The target is a DUF1844 domain-containing protein from unclassified candidate division Zixibacteria.

Target sequence: MAKSDEKNDDSPKNESGLLFTQLVLSFQAAAWQQMGKVPSMITGKVERNLEMAKHSIDMLGMLEEKTAGNLAESEAKYLKHALFELRMNYLEEAKKGPEKKDEAPTASAESNDAPPGEPNQP

Starting binder sequence: QPSPAVRYILRNFLLNALQYGPKQARRFFEMFRRRFKAAGSPEAKEALRILEELYEEIERKLSQ

Computed backbone of the complex, before any changes:
């Protein structure tokens, strides 16, 4: 069933670019959900699981490394920006402690008394 | 309390998806719409409303 008329309004990247975009957006959405910024798609409630959030972010980081040099410029810029935002928000959430759930973060504050270089023992 | 963060995050997702074309933005919209609708909680209903408002604004800009 080949499409004989692809009068599409975007780039005609057959399936590689479309699949890549869907994959990135899926991990990105998962990370935001797992940081408690978007409601869970299963429970419908705002829930935090920072271990899973880190995993989702790490998967995107792996994707960036594996695709380096093989992305369109817009794709590379999007992934880089997405990773930067996710990592920054993850660090902010991690400073609050992993047990907090259903909490509205107001922590744009730059309060970090952590020692330089080496973190305190986990 | 999720409302300001939800709006910011969903807007970013939709606009970034739009960089890959209107079809990608629509796929992202449909994915979240379906999932928020299925979840059915008050928070998910609010997120759904926000998502639909954002997508409608984007569609209006594209037709102008």
């Amino acid at each position: 069933m080949a499409k004989s008329d692809e009068k599409n309004d975007d780039s005609p990247k057959n399936e590689s670019g479309l699949l890549f975009t869907q994959l990135v957006l899926s991990f990105q959405a998962a990370a935001w959900q797992q940081m408690g910024k978007v409601p869970s798609m299963i429970t419908g409630k705002v829930e935090r699981n920072l271990e899973m959030a880190k995993h989702s972010i790490d998967m995107l980081g792996m994707l960036e490394e594996k695709t380096a040099g093989n992305l369109a410029e817009s794709e590379a810029k999007y992934l880089k920006h997405a990773l930067f935002e996710l990592r920054m928000n993850y660090l902010e959430e991690a400073k609050k402690g992993p047990e907090k759930k259903d909490e509205a973060p107001t922590a744009s504050a730059e309060s970090n008394d952590a020692p330089p270089g080496e973190p305190n023992q986990p | 309390q999720p409302s300001p963060a939800v709006r910011y995050i969903l807007r970013n997702f939709l606009l970034n998806a739009l960089q890959y074309g209107p079809k990608q933005a629509r796929r992202f919209f449909e994915m979240f719409r379906r999932r928020f609708k299925a979840a059915g909680s008050p928070e998910a209903k609010e997120a759904l409303r926000i998502l639909e408002e954002l997508y409608e604004e984007i569609e209006r800009k594209l037709s102008q």

All structures and outcomes here are computed predictions, not laboratory measurements.

## Variant 1: I9→V + N16→L

Predicted binding is unchanged from the starting design, which serves as the first reference. Neither sequence has a reliable placement on the target, so these replacements in binder helix 1 cannot be read through contacts.

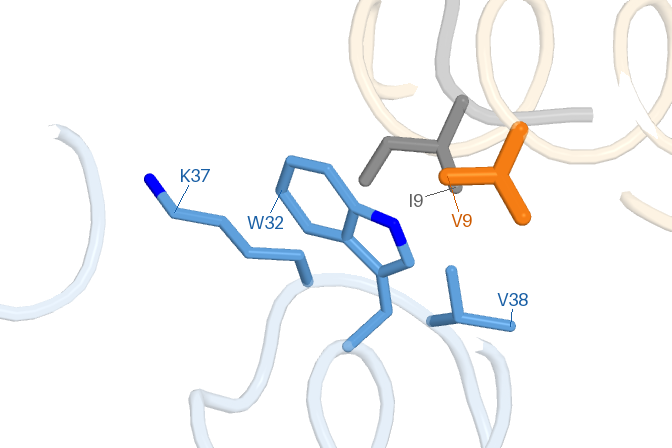
I9→V beside target W32, K37 and V38, with the old side chain gray, the new one orange and target residues blue. Dashes in these pictures mark polar contacts in a single prediction; the description keeps to bonds found in a majority of the models.

## Variant 2: F13→Q

This variant is predicted to bind about as well as the reference. Exchanging an aromatic ring for an amide in helix 1 leaves the binding mode unresolved.

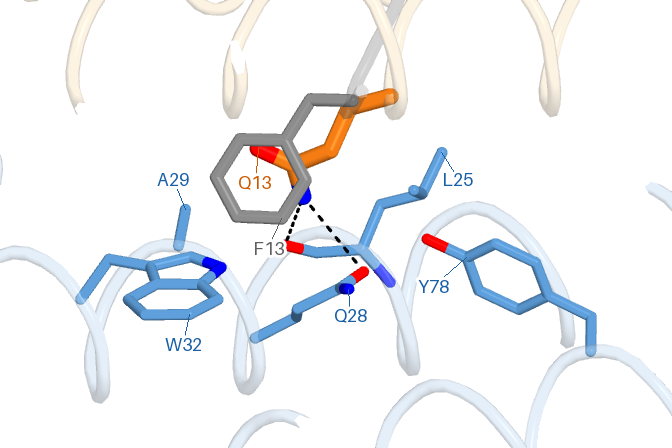
F13→Q with target L25, Q28, A29, W32 and Y78.

## Variant 3: Q19→L + R27→Q

Predicted binding stays level. Helix 1 becomes more hydrophobic and helix 2 loses a positive charge, but the binder's position remains uncertain.

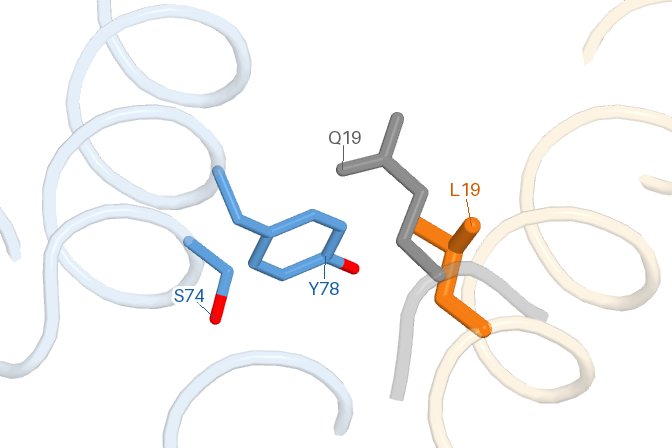
Q19→L with target S74 and Y78.

## Variant 4: I9→Y + Y20→L

The pair leaves predicted binding unchanged. Helix 1 gains a tyrosine at one site and loses one at another, still without a dependable fit. Ties between such unresolved complexes say little about what a position tolerates.

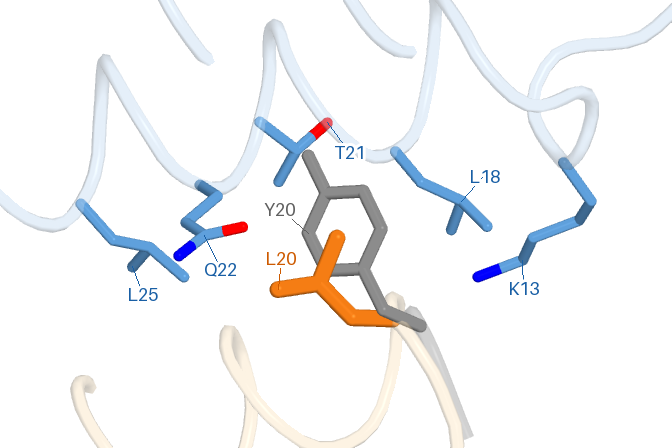
Y20→L with target K13, L18, T21, Q22 and L25, the old binder overlaid on the new pose.

## Variant 5: F36→Y

Predicted binding is improved, and this variant becomes the reference. A defined complex now emerges, with Y36 of binder helix 2 lying against target P39 and M41 and hydrogen bonding to the P39 backbone. The hydroxyl is the only addition, which suggests that it fixes the ring against this target loop.

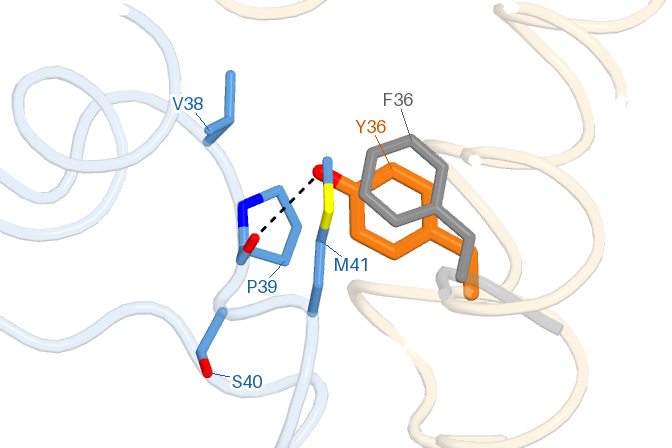
F36→Y with target V38, P39, S40 and M41.

## Variant 6: F32→Y + E43→F

The variant is predicted to bind far worse. In the reference, F32 of helix 2 rests on target M41, and E43 of helix 3 on target P39 and V46. With both side chains enlarged, the binder no longer docks convincingly. Either might crowd the loop.

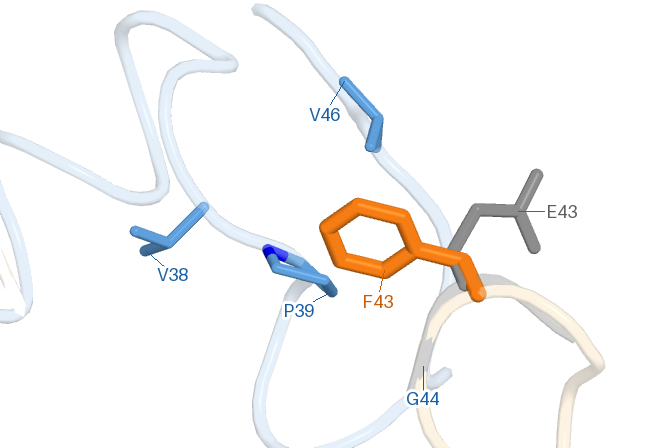
E43→F with target V38, P39, G44 and V46, the variant overlaid on the earlier pose.

## Variant 7: P2→R

Predicted binding is unchanged, so the reference stays. P2, at the start of helix 1, has no lasting contact with the target, and arginine only grazes target G36, apparently too little to matter.

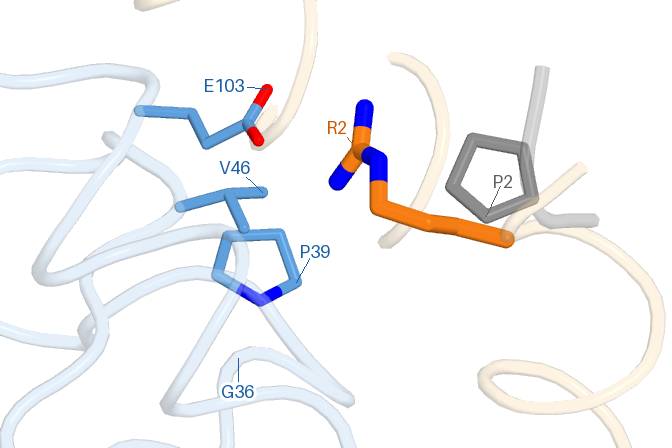
P2→R with target G36, P39, V46 and E103.

## Variant 8: N16→V + S41→T

Predicted binding is greatly improved, and both replacements enter the reference. In helix 1, V16 keeps the asparagine's contact with target Y78 and adds L25, a natural partner for a nonpolar side chain. In a binder loop, T41 preserves the serine's contact and backbone hydrogen bond with target G44 while also reaching K45.

Elsewhere, binder A5 meets target K37, binder Y20 meets target K13, and binder N12 hydrogen bonds to target Y78. The interface seems to tighten broadly, and neither replacement can be credited alone.

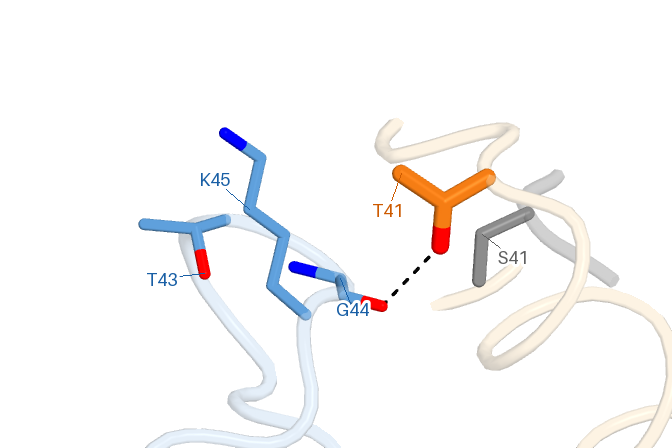
S41→T with target T43, G44 and K45.

## Variant 9: A39→N

This replacement is predicted to bind worse. A39 in helix 2 only skims target I42, T43 and G44. Asparagine sits more firmly against T43 and G44, and binder A44 also reaches G44. The added contact does not explain the loss, though an amide pressed against the loop may shed water without adequate compensation.

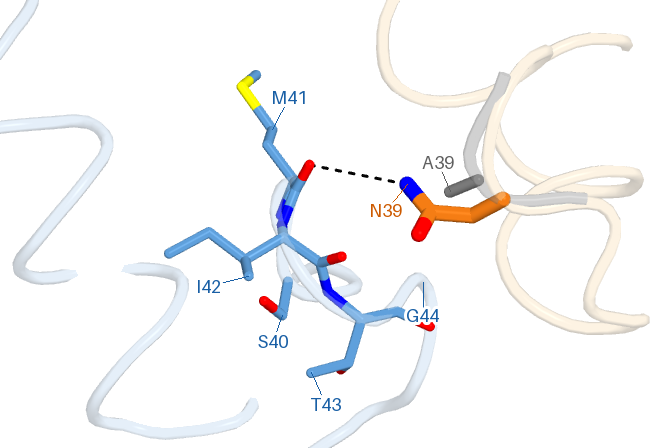
A39→N with target S40, M41, I42, T43 and G44.

## Variant 10: Q1→S + P2→R

The variant is predicted to bind better and takes over as the reference. Binder position 1 stays clear of the target before and after. R2, unlike proline, reaches target D102, while binder A5 loses its hold on target K37. Charge attraction may help, but P2→R alone was neutral in an earlier reference, so the source of the gain is uncertain.

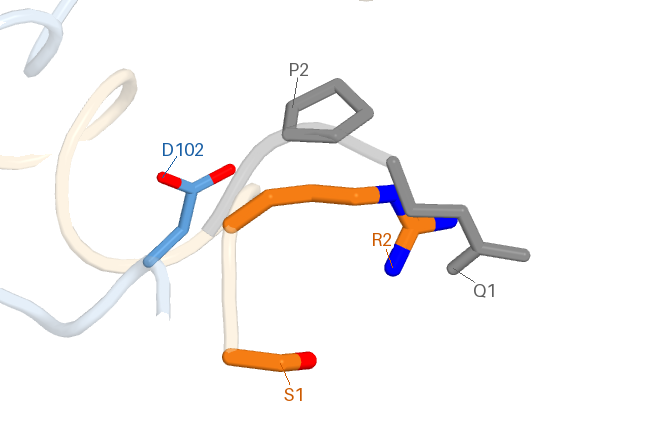
Q1→S + P2→R with target D102, the old binder overlaid on the new pose.

## Variant 11: N12→K

Predicted binding is reduced. In the current reference, N12 of helix 1 has no persistent partner, whereas lysine forms a salt bridge with target E85. The contacts do not account for the decline; the ion pair may not repay the cost of desolvating and ordering a flexible, charged side chain.

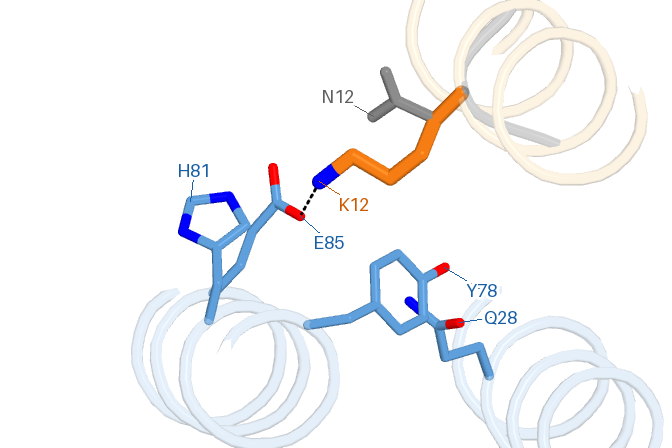
N12→K with target Q28, Y78, H81 and E85, the old binder overlaid on the new pose.

## Variant 12: F13→Q + E43→A

Predicted binding is sharply reduced. Binder F13 spans target L25, Q28 and A29, but glutamine retains only L25. Shortening binder E43 keeps target P39 and gives up V46.

The binder also shifts. Its F32 and R35 leave target M41, its V16 reaches target T21, and its Y20 trades packing against T21 for contact with target N14 and a hydrogen bond to E75. Losing coverage at separate sites plausibly unseats it, although their shares are unknown.

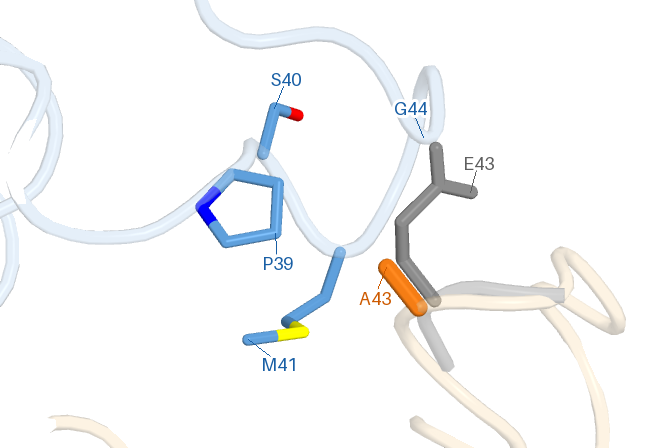
E43→A with target P39, S40, M41 and G44, the old binder overlaid on the new pose.

## Variant 13: Y20→I + A39→Q

This pair is predicted to bind much worse. Y20 in helix 1 lies along target G17, L18 and T21, hydrogen bonding to T21 and the G17 backbone. Isoleucine still touches L18 and T21 but cannot make those bonds. Binder Q39 presses against target I42, T43 and G44 and bonds to the I42 backbone, while binder R2 reaches target V46. Both the lost bonds at position 20 and the extra bulk at 39 may contribute.

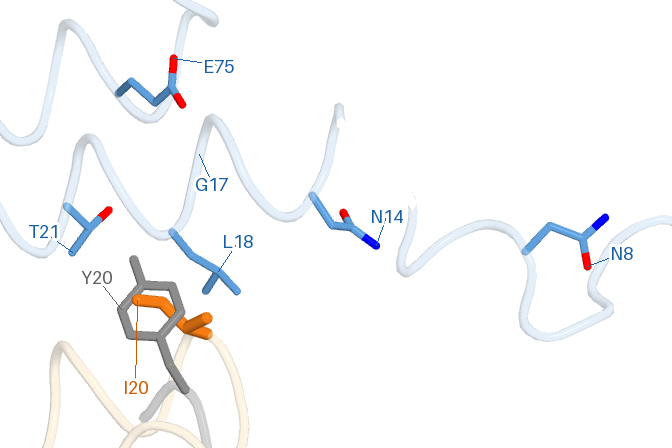
Y20→I with target N8, N14, G17, L18, T21 and E75.

## Variant 14: V6→E + I9→L

The variant is predicted to bind worse. V6 in helix 1 sits against target V38, whereas glutamate only brushes K37, V38 and P39. Binder L9 keeps the isoleucine's partners, target W32, K37 and V38, but binder Y20 loses its bond to the target G17 backbone. A charge in place of a hydrophobic contact is a plausible cause, though the leucine's shape could matter too.

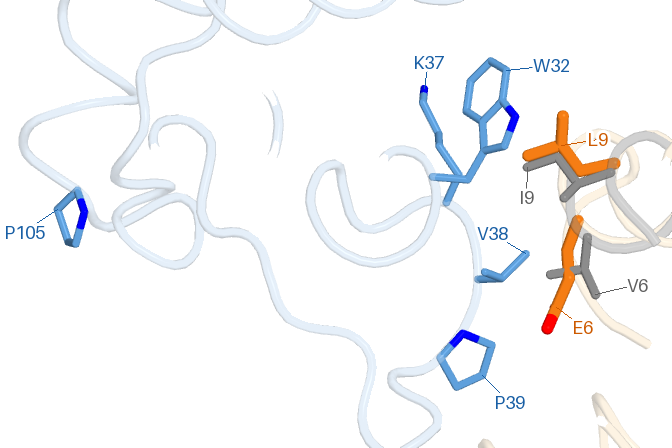
V6→E + I9→L with target W32, K37, V38, P39 and P105.

## Variant 15: Y20→H + R35→G

Predicted binding is essentially unchanged, and the reference is retained. Binder H20 gives up target G17 but still contacts L18 and T21 and hydrogen bonds to T21. Glycine at 35 in helix 2 removes most of the arginine's contact with target M41. Unless the effects cancel, a smaller polar ring suffices at 20 and the arginine is dispensable.

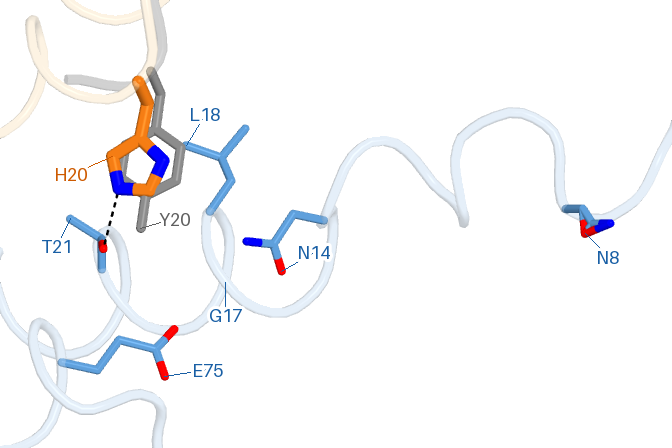
Y20→H with target N8, N14, G17, L18, T21 and E75.

## Variant 16: A5→T + I9→W

A large reduction in binding is predicted. In helix 1, T5 contacts target W32 and K37, where alanine only grazed K37. W9 keeps target W32 and V38 but exchanges K37 for A29, and binder R2 reaches target V46. Enlarging residues a helical turn apart may overfill the space around target W32, despite the new contacts.

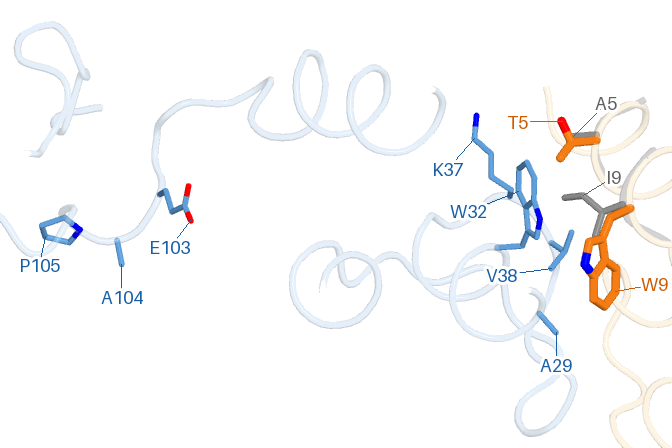
A5→T + I9→W with target A29, W32, K37, V38, E103, A104 and P105.

## Variant 17: I9→V + Y36→F

Predicted binding is strongly reduced. Binder V9 holds target W32 and V38 but falls short of K37. Binder F36 loses the hydrogen bond to target P39 and also its steady packing against P39 and M41. This mirrors variant 5 and supports an anchoring role for the hydroxyl, although the valine may add to the loss.

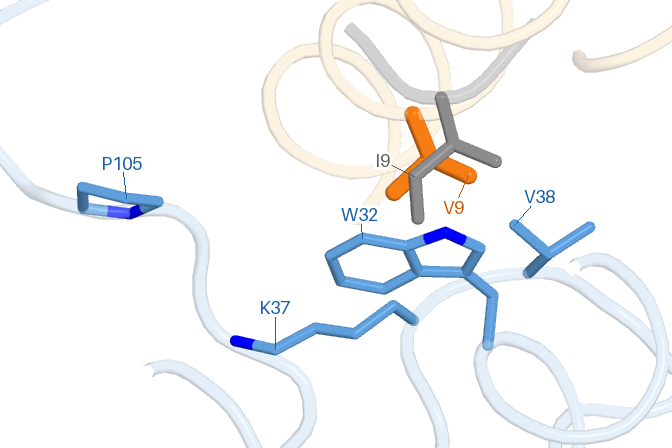
I9→V with target W32, K37, V38 and P105.

## Variant 18: F32→I

The replacement is predicted to bind better and is carried into the reference. Both side chains rest on target M41, so the gain involves no new partner. The smaller, branched isoleucine may simply fit the methionine more comfortably.

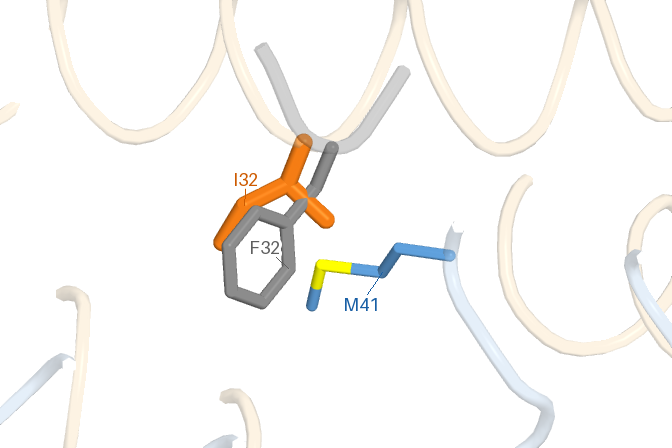
F32→I with target M41.

## Variant 19: A47→E

This variant is predicted to bind far worse. A47 in helix 3 lies against target P39, and with glutamate there the complex has no reliable arrangement. A site suited to a methyl group probably cannot accept a longer, charged side chain.

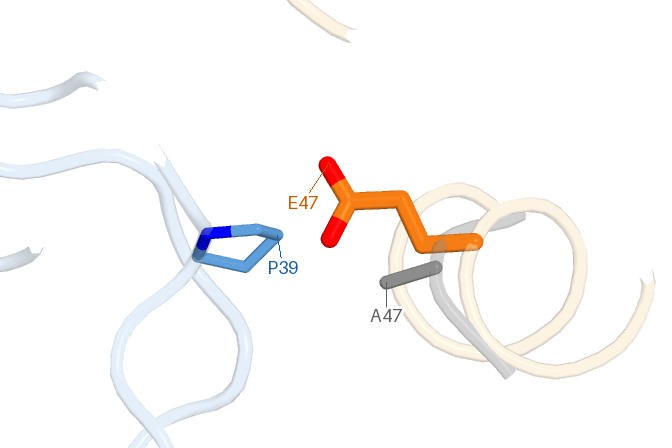
A47→E with target P39, the variant overlaid on the earlier pose.

## The resulting design

The best design overall is variant 18, carrying Q1→S + P2→R + N16→V + F32→I + F36→Y + S41→T. It has a confidently modelled interface and is predicted to bind far better than the starting design.

Final binder sequence: SRSPAVRYILRNFLLVALQYGPKQARRFFEMIRRRYKAAGTPEAKEALRILEELYEEIERKLSQ

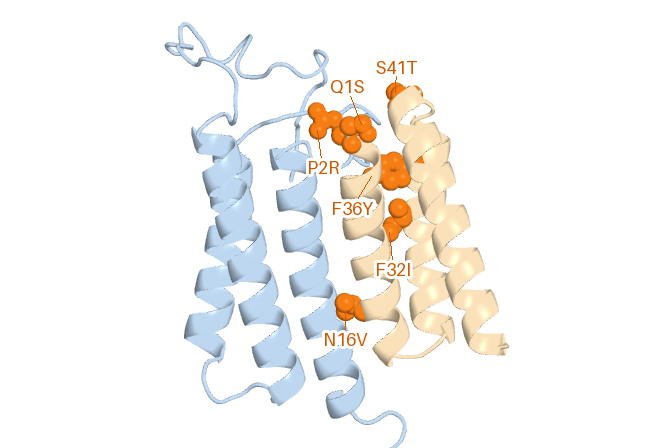
The final complex, with the target pale blue, the binder pale orange and side chains that differ from the start as orange spheres.

## What the predictions favor

The predictions favor a close fit around the target's G36–V46 loop. The clearest requirement is tyrosine at binder position 36, covering target P39 and M41 and bonding to the P39 backbone. Around it, the binder does best with isoleucine at 32 and alanine at 39 and 47. Binder T41 bonds to the target G44 backbone and binder E43 covers target P39 and V46, though neither was tested alone.

Along binder helix 1, the favored pattern, drawn mostly from paired replacements, is largely hydrophobic: V6 against target V38, I9 against W32, K37 and V38, F13 across L25, Q28 and A29, and V16 against L25 and Y78. Position 20 appears to suit a ring that can hydrogen bond to target T21. In the final model, binder Y8 and N12 add hydrogen bonds to target E85 and Y78, respectively.

The predictions argue against larger polar residues at binder positions 39 and 47 and lysine at 12, and more tentatively against a charge at 6 or extra bulk at 5 and 9. An added contact, even a salt bridge, does not by itself improve predicted binding.